# Mutating a minibinder against 5-formyltetrahydrofolate cyclo-ligase

The target was 5-formyltetrahydrofolate cyclo-ligase from an Erysipelotrichia bacterium.

Target sequence: MNKDKQRKIIRNRLKRLSIFEKMVYSDIISQKLFDLIEVYNPKIVMSYMALEDEVNLKRLHSLLSRKGIKLCFPVVEEDVINAYMSNRFAKGRFNILQPEDGIMIKKEDIDIIVVPCVGFDNNANRLGHGKGYYDKYLQDYQGKKFSAAFEIQKLNKIDTEQNDVKMNRIITEKGVYL

Starting minibinder: SESIVKQIEDDPEKLMAVAQGMLGDNEEATVTLEDDNGKKYELVFPRKEFTEGMKNGAKDPKMKKQMDEALKKVQ

The predicted pose of the binder on its target:
Amino acid sequence: MNKDKQRKIIRNRLKRLSIFEKMVYSDIISQKLFDLIEVYNPKIVMSYMALEDEVNLKRLHSLLSRKGIKLCFPVVEEDVINAYMSNRFAKGRFNILQPEDGIMIKKEDIDIIVVPCVGFDNNANRLGHGKGYYDKYLQDYQGKKFSAAFEIQKLNKIDTEQNDVKMNRIITEKGVYL
Amino acid sequence: SESIVKQIEDDPEKLMAVAQGMLGDNEEATVTLEDDNGKKYELVFPRKEFTEGMKNGAKDPKMKKQMDEALKKVQ
């Protein structure tokens, strides 16, 4: 099954989650993901501002900040991702909240990257939105890569391509996947 | 863990009623749940998203009726 068909299947499945379920599962996932991240005692974590159909990570960001862990966020500039640490956010490209200004953080200085996904499988293969920005950014990244997803976003198999990047862990409200 | 998800799925209207009661005039409610191992999970319900979720309810007509009745208590 091609990836575009898989994305359509996942979008239809996500319609079955109520707003209430999304809020509750997002906080459960955030706590689990925070516990995992804290094991590595990181200094800098890159995360993202979730879309409506993604796990909401606002709780995770609050937990990390309370522990003094620094957060950076992606901005797509000229079709590449750059990571920024900032206190100010505005809607940018694709109507996604992103930092307005701030200090660019070198990829090698980021201890853990939390990566958005549309779908995943039991082997921690990730299905992205189809733009390839994260796959390109992560090709030479040596730190830990974690994704958050709702359990309903699980696929039986994702056909991997040469440039696809596998996650170290994917966390749902119901499980942890390698 | 799986027990926390099961607790929520077995009786979601109870969690909604507790969150509604704690919301009051605040911009958000925080409800703490505990799994079978004593691990605590903080669930945060922002007023806007919670009210929207109550109105739109689950797809189950029974759940929707219970959520509509809970919403009347808030208003």
């Amino acid at each position: 099954m091609n990836k575009d068909k898989q994305r359509k299947i996942i979008r239809n499945r996500l319609k079955r989650l109520s707003i209430f379920e999304k809020m509750v599962y997002s906080d459960i996932i955030s706590q689990k993901l925070f516990d995992l991240i804290e094991v590595y005692n990181p200094k800098i974590v890159m995360s993202y501002m979730a879309l409506e159909d993604e796990v909401n990570l606002k709780r995770l960001h609050s937990l990390l900040s309370r522990k003094g862990i620094k957060l950076c966020f992606p901005v797509v500039e000229e079709d590449v991702i750059n990571a920024y640490m900032s206190n100010r956010f505005a809607k940018g490209r694709f109507n996604i909240l992103q930092p307005e200004d701030g200090i660019m953080i070198k990829k090698e200085d980021i201890d853990i990257i939390v990566v958005p996904c549309v779908g995943f499988d039991n082997n921690a293969n990730r299905l992205g939105h189809g733009k390839g920005y994260y796959d390109k950014y992560l090709q030479d990244y040596q730190g830990k890569k974690f994704s958050a997803a709702f359990e309903i976003q699980k696929l039986n198999k994702i056909d991997t391509e040469q440039n696809d990047v596998k996650m170290n862990r994917i966390i749902t409200e119901k499980g942890v996947y390698l | 863990s799986e027990s926390i998800v099961k607790q929520i799925e077995d009786d979601p209207e109870k969690l909604m009623a507790v969150a509604q009661g704690m919301l009051g005039d605040n911009e958000e409610a925080t409800v703490t749940l505990e799994d079978d191992n004593g691990k605590k999970y903080e669930l945060v319900f922002p007023r806007k998203e919670f009210t929207e979720g109550m109105k739109n309810g689950a797809k189950d007509p029974k759940m929707k009726k219970q959520m509509d009745e809970a919403l009347k208590k808030v208003q």

All structures and binding changes described here came from computational prediction, with nothing measured at the bench.

## The binder's three helices

The first mutant, E52H in the binder's helix 3, was predicted to impair binding. E52 had rested against target I19, and with histidine in its place the binder could not be positioned reliably. A glutamate can lay its methylene groups along a hydrophobic neighbor while its charge stays in water. A stiffer, mostly uncharged ring may have been unable to do the same. The starting sequence remained the working design.

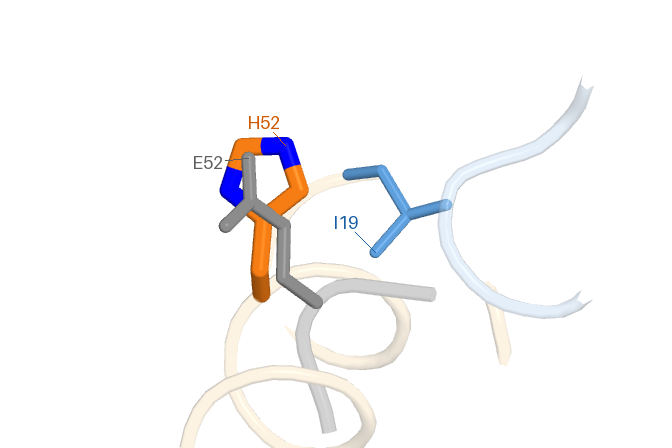
E52H near target I19, laid onto the earlier pose, with the old side chain in gray, the new one in orange and target residues in blue. Here and below, any dashes link polar atoms that lie close in one sampled model; some don't hold up in repeat predictions, and the text doesn't count them.

Q20M, in helix 2, was expected to enhance affinity greatly. Neither the glutamine nor the methionine made a lasting contact with the target, so the contacts did not explain the gain. Methionine is about as long as glutamine but nonpolar, and it may have helped the binder's own packing. This mutant became the working design.

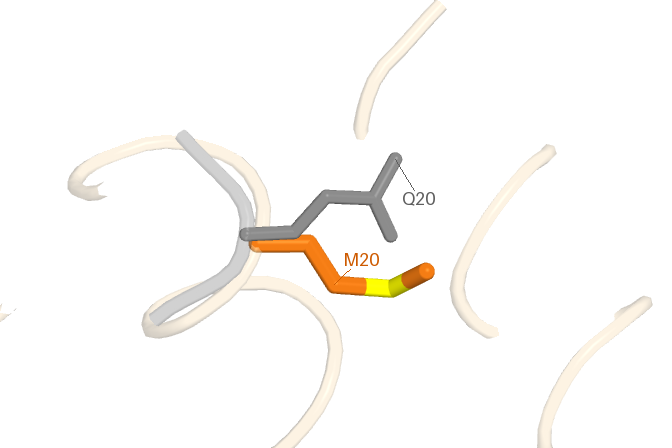
Q20M on the binder, with no target residue close enough to be drawn.

With V5A, in helix 1, binding was predicted to be severely impaired. V5 had leaned against target E173 and K174, and alanine still reached both. Elsewhere, binder I8 picked up a contact with target Y25, and binder L43 one with target I28, so the mutant fared worse despite adding contacts. One possible reason is that alanine's single methyl group covered less of the target's surface than valine's branched side chain. Valine was kept.

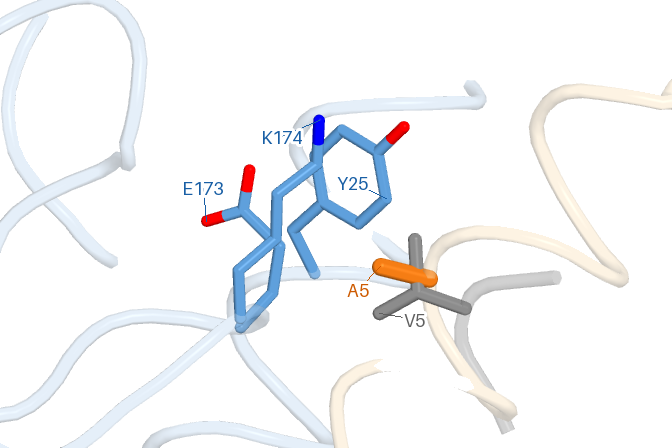
V5A beside target Y25, E173 and K174.

A large reduction in affinity was expected for E49N, in helix 3. E49 had only grazed target M23, yet the asparagine mutant had no dependable placement on the target. So light a contact hardly accounted for the result. Asparagine is shorter, lacks the negative charge and is less suited to a helix, and any of these differences could have mattered. The mutation was dropped.

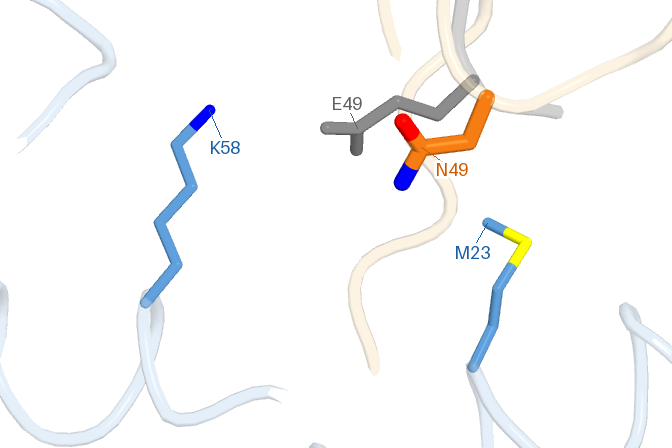
E49N laid onto the earlier pose, near target M23 and K58.

## Strand 2 and the start of helix 2

Y41S, in the binder's strand 2, was predicted to impair binding sharply. The tyrosine had lain across target I28, Q31 and K32, all on one helix, and without it the prediction settled on no trustworthy complex. An aromatic ring offers a broad face to both an isoleucine and the carbon stems of polar side chains. Serine keeps a hydroxyl group but was probably far too small to cover this patch. Y41 stayed.

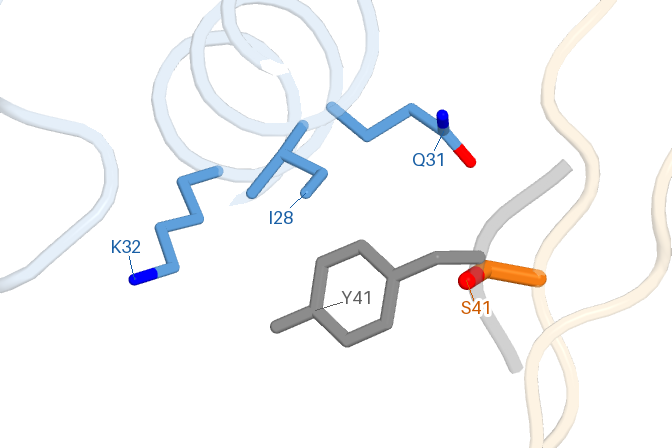
Y41S laid onto the earlier pose, facing target I28, Q31 and K32.

At the start of helix 2, P12A was expected to reduce affinity substantially. The proline had made only glancing contact with target F20, but the alanine mutant's position on the target was uncertain. Proline restricts the backbone and often sits well in the first turn of a helix, so its value may have lain in shaping the binder. It was retained.

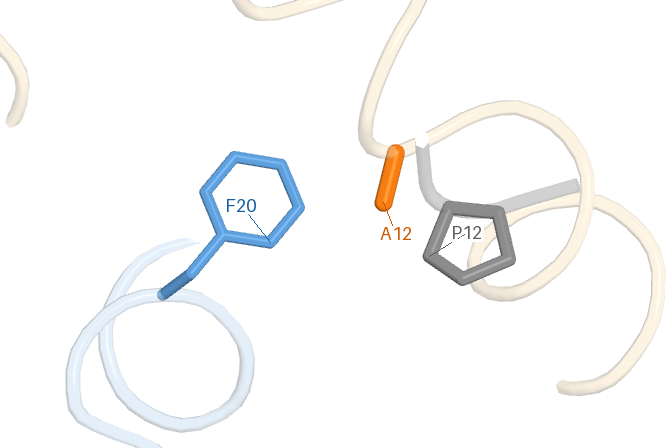
P12A near target F20.

Back on strand 2, L43K was predicted to impair binding heavily. L43 had sat at the edge of contact with target V24, D27 and I28. The lysine held no consistent contact, and the binder adopted a different pose. Although the acidic D27 might have seemed a natural partner, the two other neighbors were hydrophobic. The cost of placing a charge among them may have outweighed any attraction. The working design kept its leucine.

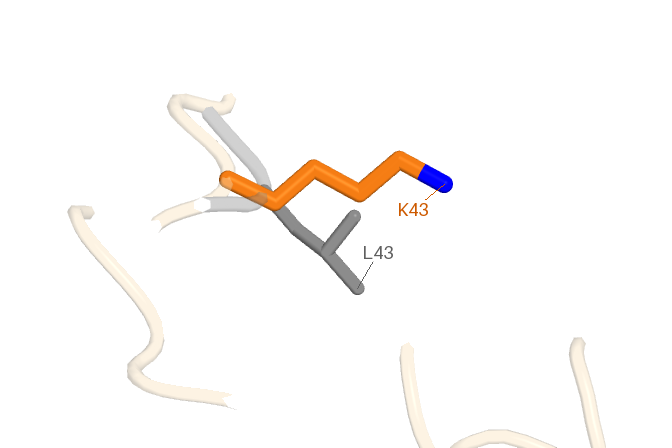
L43K with the earlier binder laid onto the new pose, and no target residue close enough to be drawn.

Next door, E42M was expected to reduce affinity. E42 had formed a salt bridge with target R59 and a backbone hydrogen bond with target Q31. The methionine mutant made backbone hydrogen bonds with both residues, but a neutral side chain could not form the salt bridge. Losing that charge pair was the likeliest cause of the decline, and the mutation was not carried forward.

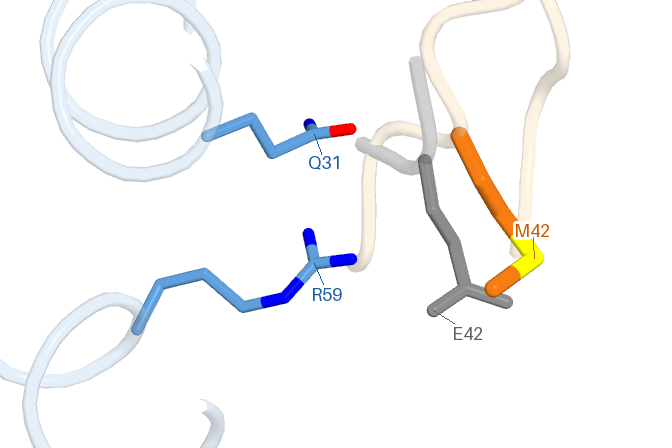
E42M with target Q31 and R59.

For P12T, the prediction was a major impairment of binding. As with alanine, the proline's faint contact with target F20 gave way to a complex that could not be modelled with confidence. A small nonpolar residue and a branched polar one had now fared alike, which suggested that the proline ring and its hold on the backbone were what mattered. P12 remained.

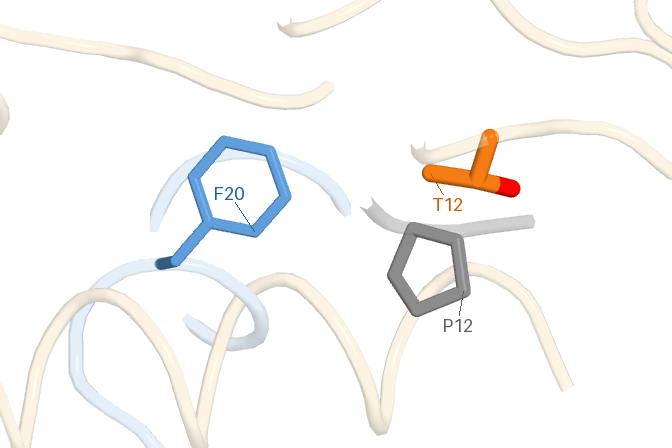
P12T laid onto the earlier pose, near target F20.

E42D was predicted to improve binding. Aspartate preserved the salt bridge with target R59, although the backbone hydrogen bond to target Q31 was not seen in this model. Binder K39 also came to rest against Q31. Taken with the methionine result, this suggested that position 42 needed a negative charge. The shorter side chain may have presented that charge with less flexibility to lose on binding. E42D joined Q20M in the working design.

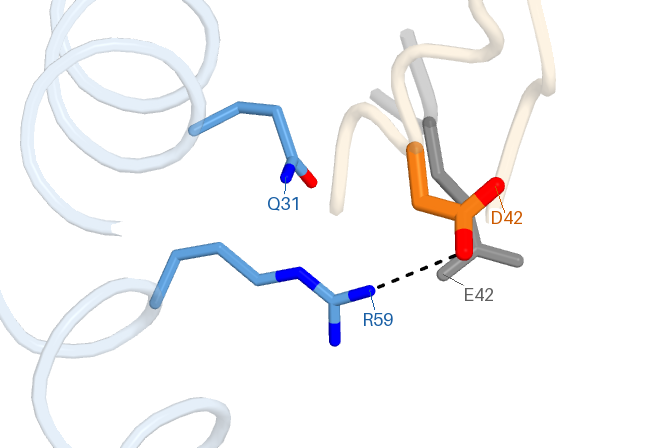
E42D with target Q31 and R59.

Further along the strand, F45M was expected to reduce affinity steeply. F45 had nestled among target F20, M23 and V24, a hydrophobic cluster on the same helix that binder Y41 contacted. The methionine mutant yielded no reliable binding arrangement. Methionine is also hydrophobic, but its slim, flexible chain probably could not fill the space as a flat, rigid ring did. The mutation was discarded.

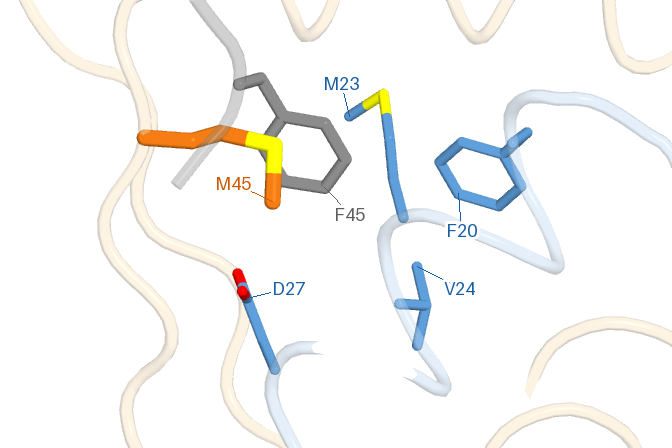
F45M among target F20, M23, V24 and D27.

F45W, at the same position, was predicted to impair binding drastically. Where phenylalanine had met target F20, M23 and V24, tryptophan left the binder without a credible placement. Its double ring preserved the aromatic character but may have been too bulky. The two mutants together pointed to a site that selected for size and shape as well as hydrophobicity, and F45 was kept.

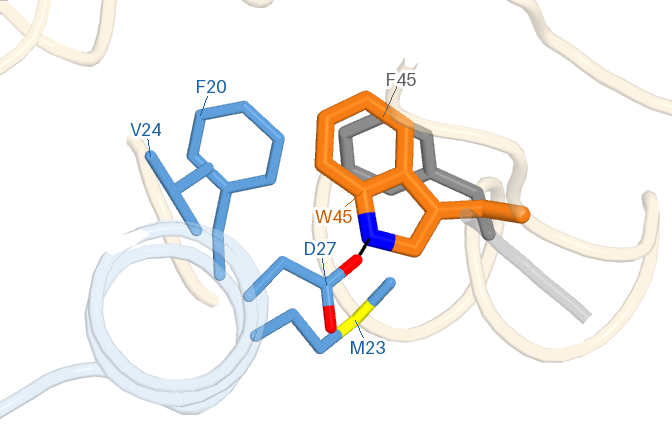
F45W among target F20, M23, V24 and D27.

## Helix 3 and the surface around target I19

The double mutant carrying M54L and N56E, both in helix 3, was expected to enhance affinity. Binder position 54 had no persistent contact with the target as either methionine or leucine. N56 had merely brushed target I19, whereas E56 lay against that residue and hydrogen-bonded to its backbone.

Glutamate's extra methylene group plausibly supplied the reach for both interactions, while leucine could have altered packing within the binder. Since neither mutation was tried alone, the gain could not be assigned to one of them. Both entered the working design.

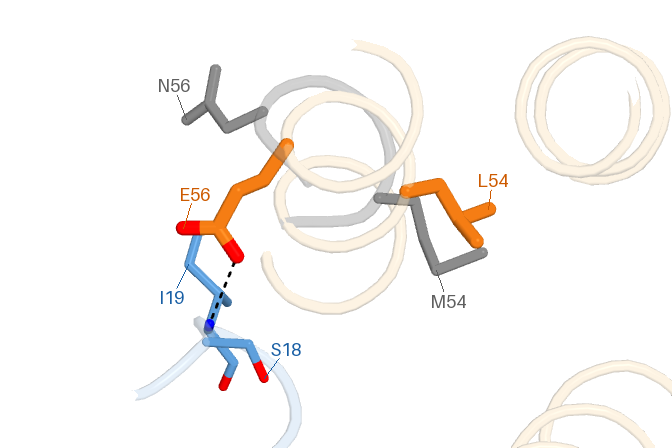
M54L and N56E, shown with target S18 and I19.

G53V was predicted to leave binding essentially unchanged. The glycine had scarcely reached target I19, while valine pressed against target I19, F20 and M23, and binder P12 made firmer contact with F20. At the same time, binder L15 lost its contact with target V24, and binder F50 lost its contact with F20. The added bulk seemed to have redistributed the hydrophobic packing, with gains and losses roughly cancelling. The working design retained G53.

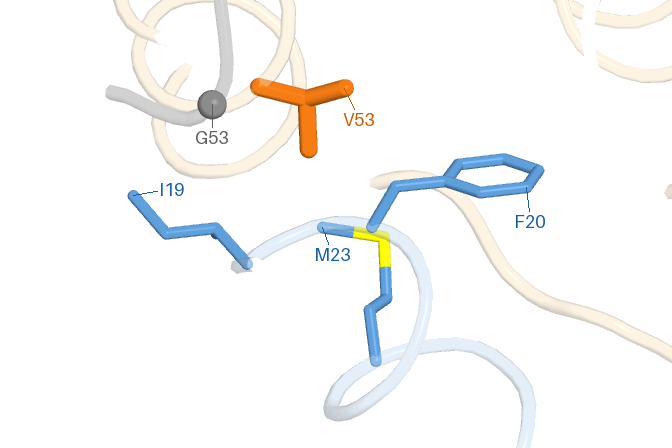
G53V beside target I19, F20 and M23.

With T51I, affinity was expected to be greatly reduced. T51 had no stable contact with the target, yet the isoleucine mutant could not be placed with any certainty. The contacts offered no explanation. Exchanging a hydroxyl group for more hydrocarbon may have disturbed how helix 3 sat against the rest of the binder. The mutation was not adopted.

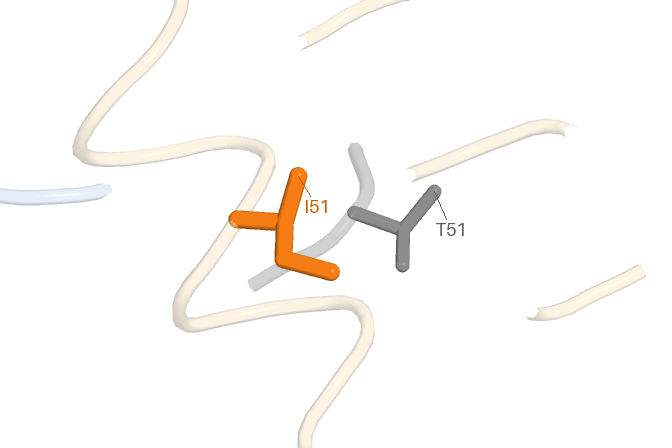
T51I laid onto the earlier pose, with no target residue close enough to be drawn.

## The interface as a whole

The best design overall carried Q20M, E42D, M54L and N56E. It was predicted to bind far better than the starting minibinder, and its interface was modelled with confidence.

Final minibinder: SESIVKQIEDDPEKLMAVAMGMLGDNEEATVTLEDDNGKKYDLVFPRKEFTEGLKEGAKDPKMKKQMDEALKKVQ

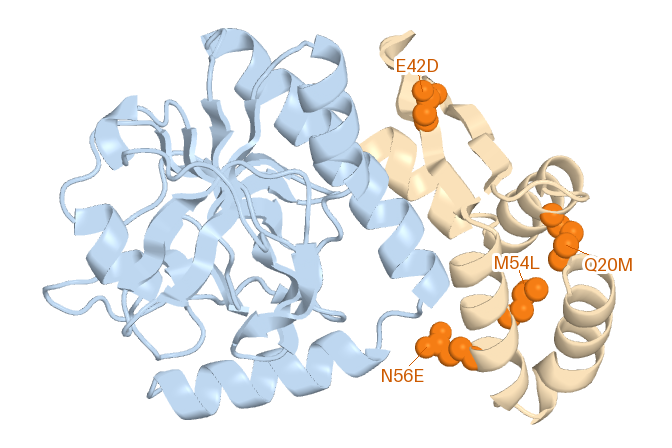
The whole final complex, with the target in pale blue, the binder in pale orange and the side chains that differ from the start as orange spheres.

The predictions favored closely fitted nonpolar cover along the target helix running from I19 to D35. Binder F45 met target M23 and V24, and binder Y41 spanned target I28, Q31 and K32. Around them, binder M16 and F50 covered target F20, binder I8, L15 and L43 gathered at target V24, and binder I4 touched target I28. Of the residues tried, phenylalanine was preferred at binder position 45, tyrosine at 41, leucine at 43 and valine at 5, beside target E173 and K174.

Around this core, the predictions favored acidic binder residues: aspartate at 42 facing target R59, glutamate at 49 and 52, and glutamate at 56 by target I19, the last tested only together with L54. Binder E9 bonded with target Y25 and K174, binder K39 paired with target D35, and binder V44 made a backbone hydrogen bond with target D27, although none of these three positions was varied.

The models argued against shrinking binder V5 or Y41, swapping F45 for a slimmer or bulkier residue, placing lysine at 43 and removing the charge at 42. They also favored binder P12, M20 and T51, so positions with little or no target contact could not be treated as free to change.